Nanobody replacements against anthranilate synthase

The target is a bacterial anthranilate synthase, with this sequence: MRKSMTTLYLLDNIDSFTYNLVDEFAQLGYALKLYRNTVPADYIYQKMQQETGPVLLVLSPGPGAPANAGSMPELLRLAAGHYPVLGICLGHQAITEHYGGSVGRAGETVHGKTANITLQKHSVFAGLPNPFPVARYHSLMATELPNALTCIAADRHIPMAIIHEQQRMLGFQFHPESILTTLGKPLLEQSIRYLLRSDA

The starting nanobody, numbered sequentially along its chain like the target, is: QVQLQESGGGLVQAGGSLRLSCAASGSLFGVNSMTWYRQAPGKQREWVATMWNDGKTFYASSVEGRFTLSRDNAKNTVYLQMNSLKPEDTAVYYCNLRRLIRQYWGQGTQVTVSS

Every structure here is a prediction, and each verdict on binding is computed from the modelled interface rather than measured.

1. We begin with valine in place of the nanobody's Thr50, in CDR2, and phenylalanine in place of Leu100, in CDR3. Computed binding goes down sharply. In the starting design, our baseline, Thr50 only grazes the target's Gln49, while Leu100 nestles against target residues Gly81 to Pro84, Gln167 and Arg168, its backbone hydrogen-bonded to that of His82. The mutant has no reliable pose to inspect. A rigid ring may fit poorly at 100, but either replacement could be responsible.

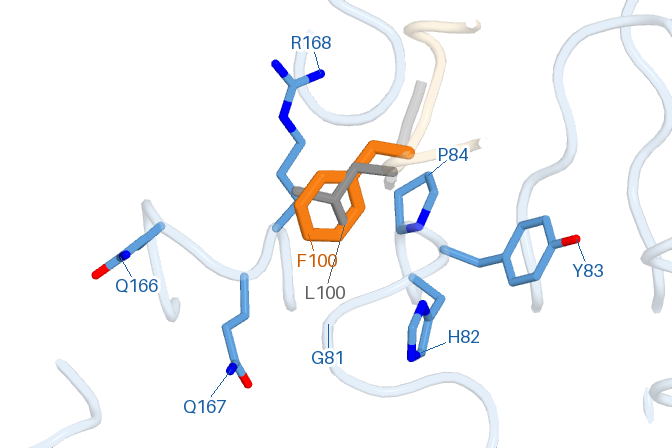
Phenylalanine in place of Leu100 near target Gly81 to Pro84 and Gln166 to Arg168, with the old side chain gray, the new one orange and target residues blue. Each close-up shows one of several predicted models, with close polar atoms joined by dashes; a bond that most other predictions lack is treated as absent in the text.

2. With tyrosine in place of Ser33, in CDR1, and aspartate in place of Ile101, in CDR3, computed binding goes far down. In the baseline, Ser33 hydrogen-bonds to the target's Gln49, and Ile101 lies against its Pro84, Leu196, Arg197 and Ser198. The mutant cannot be placed with confidence. Both added bulk at 33 and a charge beside proline and leucine are plausible causes.

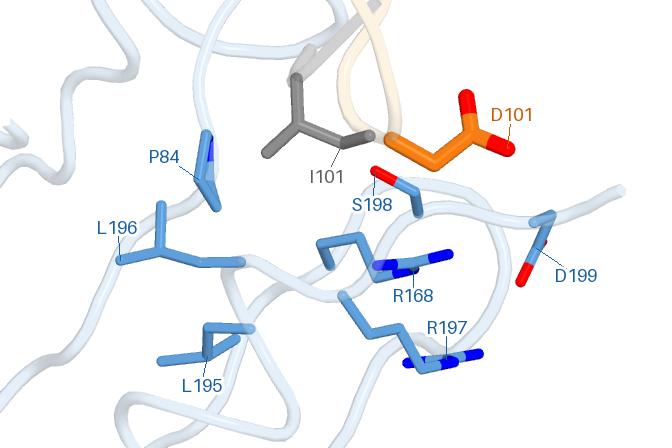
Aspartate in place of Ile101, with target Pro84, Arg168 and Leu195 to Asp199.

3. This mutant has valine in place of Thr50 and arginine in place of Trp52, both in CDR2. Computed binding goes up by a wide margin. Tryptophan covers the target's Asp42, Tyr45, Gln46, Gln49 and Leu78 and hydrogen-bonds to Gln49. Arginine touches less, but it forms a salt bridge with Asp42 and lies along Tyr45. Valine, like threonine, just brushes Gln49. A long, charged side chain may suit this largely polar helix, though the pair is tested together. Both replacements enter the baseline.

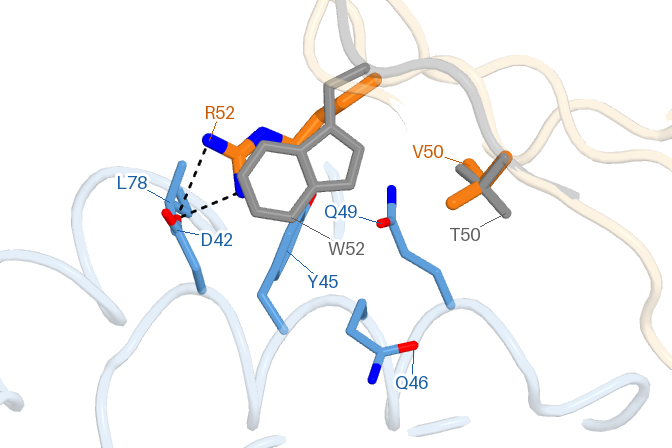
Arginine in place of Trp52 and valine in place of Thr50, with target Asp42, Tyr45, Gln46, Gln49 and Leu78.

4. Next come serine in place of Thr35, in CDR1, and isoleucine in place of Lys56, in CDR2. Computed binding goes down. Position 35 skims the target's Gln49 either way. Lys56 has a salt bridge with the target's Asp42, whereas isoleucine finds no steady partner. The nanobody's Arg52 also leaves Asp42 and bonds to the backbone of target Leu78, and its Ser33 switches from Gln49 to His82. Lost charge pairing may contribute, amid a wider rearrangement. The baseline stays.

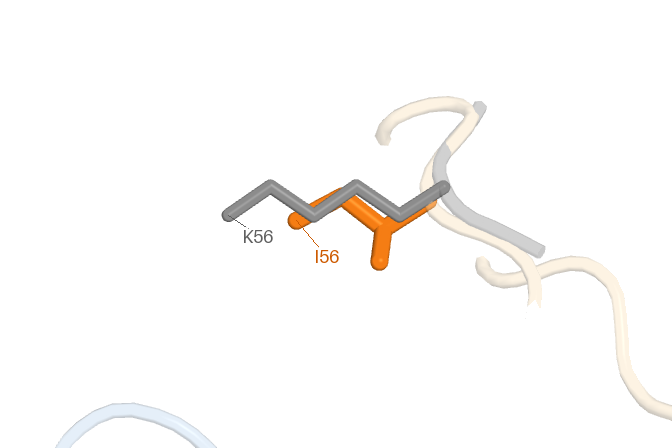
Isoleucine in place of Lys56, with the old binder laid onto the new pose and no target residue close enough to draw.

5. In CDR3 we try asparagine in place of Arg98 and leucine in place of Ile101. Computed binding goes down steeply. The baseline's Arg98 hydrogen-bonds to the target backbone at Glu51 and Gly53 and leans on Tyr83, while Ile101 touches the target's Leu196 and Ser198. No dependable pose emerges for the mutant. Asparagine probably lacks arginine's reach, although the leucine cannot be cleared of blame.

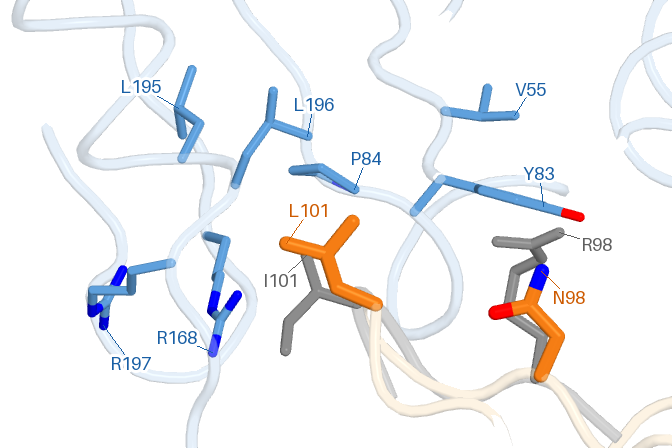
Leucine in place of Ile101 and asparagine in place of Arg98, with target Val55, Tyr83, Pro84, Arg168 and Leu195 to Arg197.

6. Arginine in place of Asn32, in CDR1, comes with isoleucine in place of Phe58, in CDR2. The result is a large step down in computed binding. In the baseline, Asn32 hardly reaches the target's His82, and Phe58 rests against its Gln46. The mutant's position is uncertain, so we can only suggest that losing a flat ring at 58, or adding a long charged chain at 32, disturbs the fit.

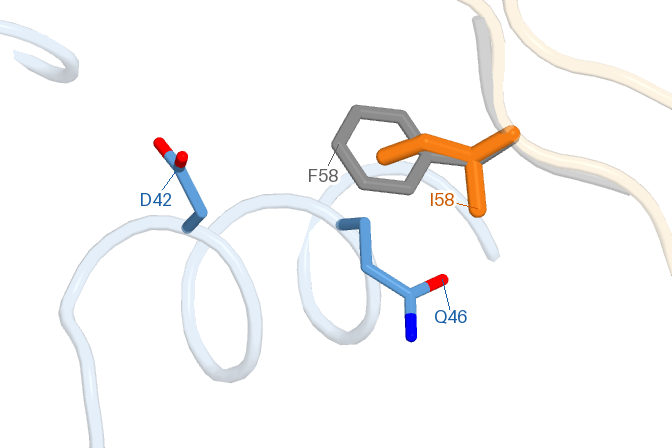
Isoleucine in place of Phe58 near target Asp42 and Gln46, with the mutant laid onto the earlier design's pose.

7. Now CDR3 takes phenylalanine in place of Leu100 and tyrosine in place of Arg102. Computed binding goes a long way down. The baseline holds Leu100 against the target loop around His82 and pairs Arg102 with the target's Asp199, a salt bridge that tyrosine cannot make. Again there is no trustworthy pose. Phenylalanine at 100 has now accompanied large losses with different partners, which makes it a suspect without isolating it.

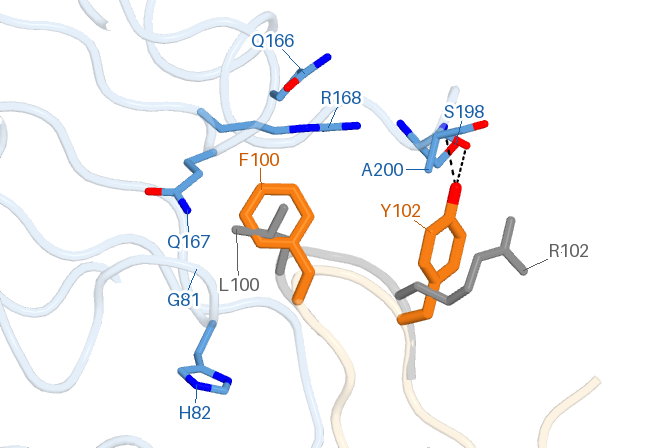
Phenylalanine in place of Leu100 and tyrosine in place of Arg102, with target Gly81, His82, Gln166 to Arg168, Ser198 and Ala200.

8. With tryptophan in place of Phe58 and valine in place of Ile101, computed binding goes up. The larger ring at 58 keeps the contact with the target's Gln46 and extends to Asp42. Valine stays against the target's Leu196 and exchanges Ser198 for Arg168, while the nanobody's Leu100 slips off Pro84. Broader coverage of the helix or a more compact fit at 101 could explain the gain. We carry both forward.

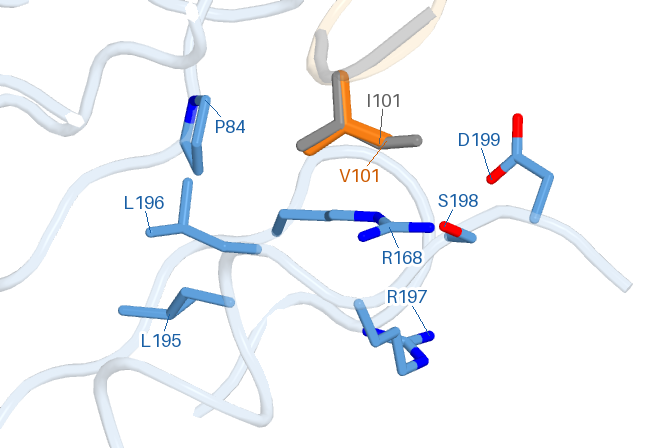
Valine in place of Ile101, with target Pro84, Arg168 and Leu195 to Asp199.

9. A single replacement, threonine in place of Val50, restores the starting residue. Computed binding goes up. Both side chains sit against the target's Gln49, so the visible differences lie nearby. The nanobody's Arg52 gains hydrogen bonds to target Tyr45 and the Leu78 backbone, and its framework Trp47 meets Gln46. Arg52 and Lys56 both give up their salt bridges with Asp42, and Ser33 loses its bond to Gln49. Those bridges thus look dispensable, and arginine looks the likelier source of the gain in mutant 3. Threonine joins the baseline.

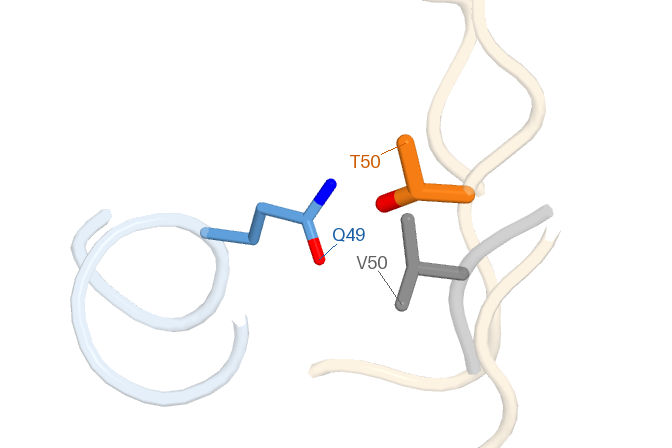
Threonine in place of Val50, beside target Gln49.

10. Within CDR2 we test proline in place of Arg52 and tyrosine in place of Trp58. Computed binding goes down heavily. Arg52 spans the target's Tyr45 and His82 and hydrogen-bonds to Tyr45 and the Leu78 backbone, but proline only touches Tyr45. In this baseline Trp58 hydrogen-bonds to the target's Asp42 and also covers Tyr45 and Gln49, whereas tyrosine meets only Gln46. A new bond from the nanobody's Asn53 to His82 apparently cannot make up for the shorter reach at both positions.

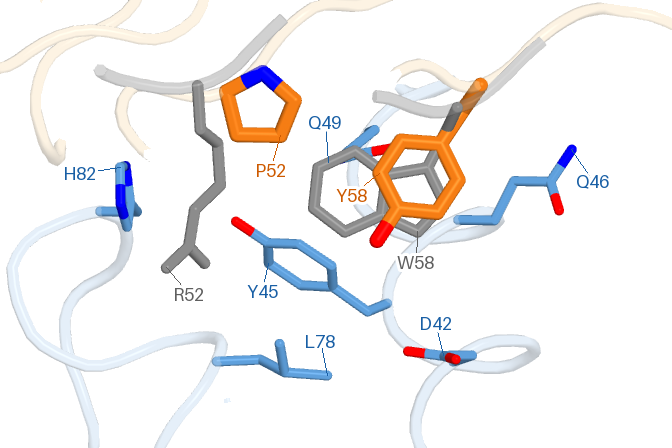
Tyrosine in place of Trp58 and proline in place of Arg52, with target Asp42, Tyr45, Gln46, Gln49, Leu78 and His82.

11. The next mutant carries tyrosine in place of Ser33 and, in CDR2, aspartate in place of Asn53. Computed binding goes far down. Serine scarcely touches the target's His82, while tyrosine presses against Gln49 and His82 and hydrogen-bonds to Gln49 and Tyr83. Position 53 stays marginal. However, the nanobody's Arg52 loses His82 and its hydrogen bonds to Tyr45 and Leu78, turning with Lys56 to Asp42. The tyrosine may be crowding arginine out, though the new negative charge next to Arg52 could also matter.

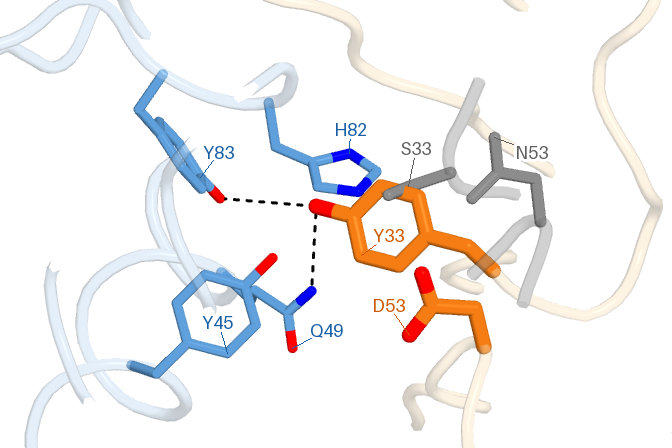
Tyrosine in place of Ser33 and aspartate in place of Asn53, with target Tyr45, Gln49, His82 and Tyr83.

12. Isoleucine in place of Arg52, on its own, sends computed binding sharply down. Isoleucine keeps a contact with the target's Tyr45, but it misses His82 and its side chain cannot hydrogen-bond. The nanobody's Trp58 also loses Gln49 and its bond to Asp42, which Lys56 now pairs with. This isolates position 52 and suggests that it needs length and a polar tip as well as nonpolar surface.

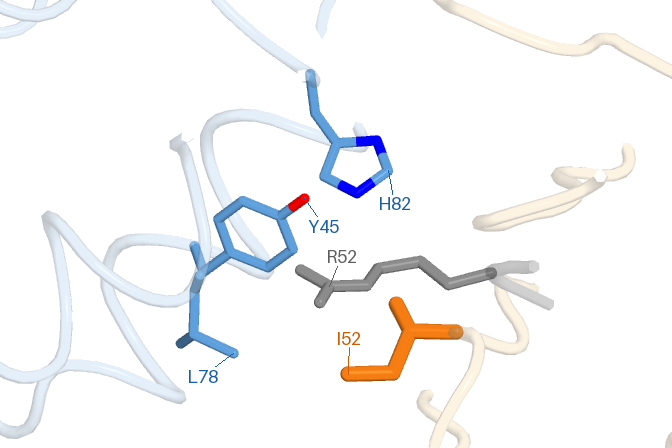
Isoleucine in place of Arg52, with target Tyr45, Leu78 and His82.

13. We try methionine in place of Arg98 alone. Down goes computed binding, by a large amount. The mutant yields no convincing pose. Methionine is long and flexible and could in principle lie against the target's Tyr83, but it cannot donate arginine's hydrogen bonds to the backbone of Glu51 and Gly53. Together with the asparagine in mutant 5, this suggests that both reach and hydrogen-bond donors matter here.

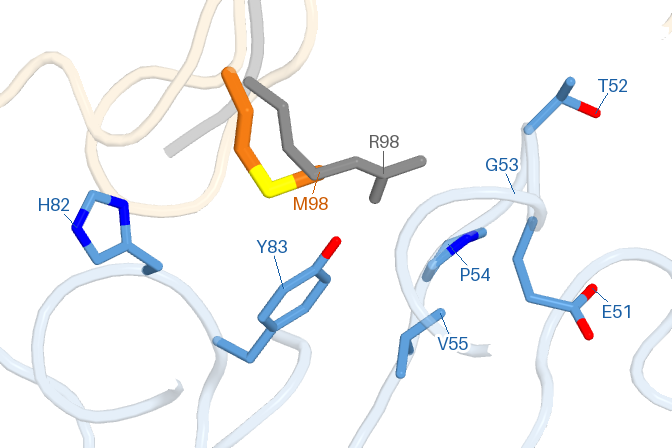
Methionine in place of Arg98 near target Glu51 to Val55, His82 and Tyr83, with the mutant laid onto the earlier design's pose.

14. Here we have tyrosine in place of Asn32 and isoleucine in place of Leu100. Computed binding goes up. Neither residue at 32 makes a lasting contact. Isoleucine keeps leucine's contacts with the target's Gly81, His82, Pro84, Gln167 and Arg168, along with the backbone bond to His82, and drops Tyr83. The contacts do not explain the gain, and neither replacement can claim it alone. Both go into the baseline.

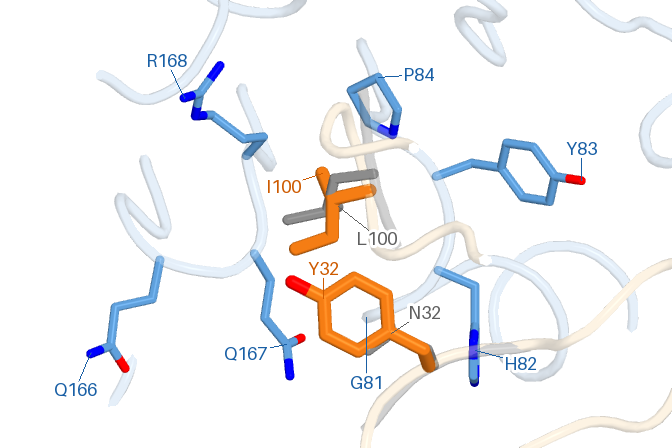
Isoleucine in place of Leu100 and tyrosine in place of Asn32, with target Gly81 to Pro84 and Gln166 to Arg168.

15. With tryptophan in place of Tyr59, in CDR2, and aspartate in place of Val101, computed binding goes down steeply. Position 59 moves from a glancing contact with the target's Gln46 to a backbone hydrogen bond with it. Valine sits against the target's Pro84 and Leu196, whereas aspartate ends up beside its Asp199, like charge against like. The nanobody's Arg98 loses its bonds to the target backbone, Trp58 loses its bond to Asp42, and Arg52 approaches the target's Arg77. Repulsion and lost nonpolar contact at 101 are plausible causes, consistent with mutant 2.

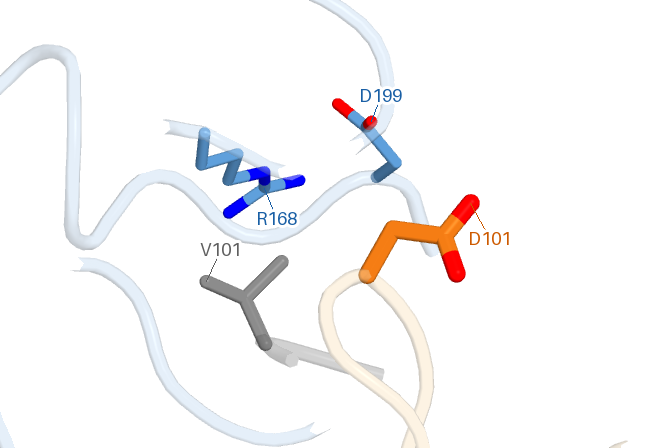
Aspartate in place of Val101 near target Arg168 and Asp199, with the old binder laid onto the new pose.

16. This time the only replacement is arginine in place of Ile100. Computed binding goes well down, a large loss. Arginine retains most of isoleucine's contacts, including the backbone bond to the target's His82, and adds hydrogen bonds to the backbone of Gly81 and Gln166. But it loses Pro84 and brings a positive charge near the target's Arg168. The site seems to prefer a compact nonpolar side chain to extra hydrogen bonds.

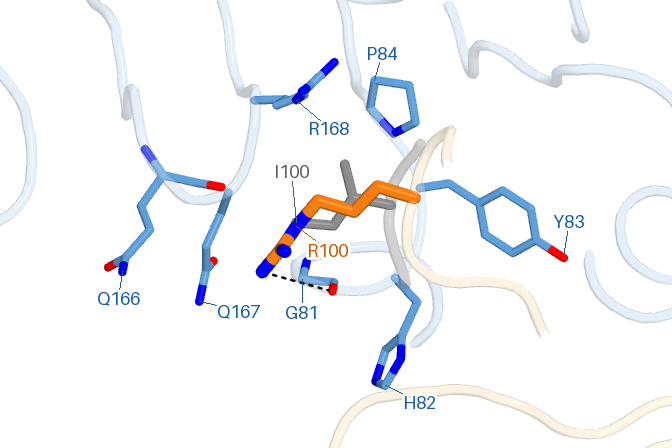
Arginine in place of Ile100, with target Gly81 to Pro84 and Gln166 to Arg168.

17. Serine in place of Trp58 is paired with lysine in place of Arg102. Computed binding goes down sharply. Serine touches only the target's Gln46, giving up tryptophan's bond to Asp42 and its cover of Tyr45 and Gln49. Lysine keeps the positive charge but loses the salt bridge with the target's Asp199, merely grazing Ala200. The nanobody's Arg52 also swings from Leu78 and His82 to Asp42. Either replacement could account for the loss.

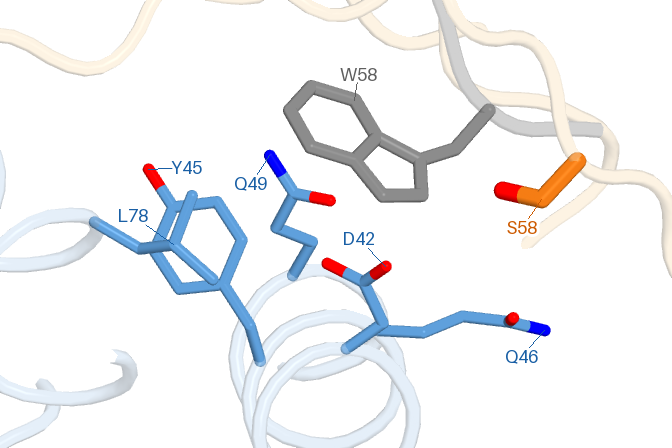
Serine in place of Trp58, with target Asp42, Tyr45, Gln46, Gln49 and Leu78.

The best design overall is mutant 14, whose computed binding is far above the start and whose interface is predicted with confidence. It differs from the starting nanobody by Tyr32, Arg52, Trp58, Ile100 and Val101, and its sequence is: QVQLQESGGGLVQAGGSLRLSCAASGSLFGVYSMTWYRQAPGKQREWVATMRNDGKTWYASSVEGRFTLSRDNAKNTVYLQMNSLKPEDTAVYYCNLRRIVRQYWGQGTQVTVSS

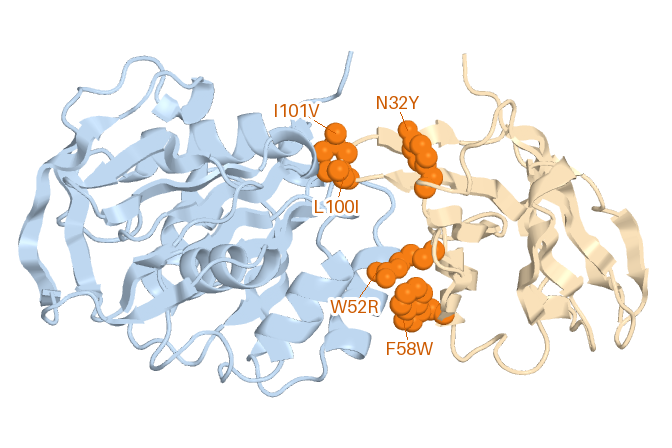
The whole final complex, with the target pale blue, the binder pale orange and the side chains that differ from the start as orange spheres.

So what does this target want? Along its helix from Asp42 to Gln50, the predictions favor long or broad side chains that can also hydrogen-bond. The nanobody's Arg52 reaches across target Tyr45 to Leu78 and His82, and its Trp58 bonds to Asp42 while covering Tyr45 and Gln49. At nanobody position 50, threonine does better than valine. The framework contributes too, with Trp47 on that helix and Tyr37, Arg45 and Trp105 around the target's Thr52, though these positions are never varied.

In CDR3, the predictions favor arginine at 98 to bond to the target backbone at Glu51 and Gly53. They favor branched nonpolar side chains at 100 and 101, with isoleucine between the target's His82 loop and Arg168, and valine against its Pro84 and Leu196. Arginine at 102, paired with target Asp199, also looks worth keeping.

The clearest things to avoid, each tested alone, are isoleucine at 52, methionine at 98 and arginine at 100. Paired replacements also cast doubt on tyrosine at 33, smaller side chains at 58, phenylalanine at 100 and aspartate at 101. Added hydrogen bonds or salt bridges do not reliably raise computed binding, so judge each replacement by what it displaces as well as what it adds.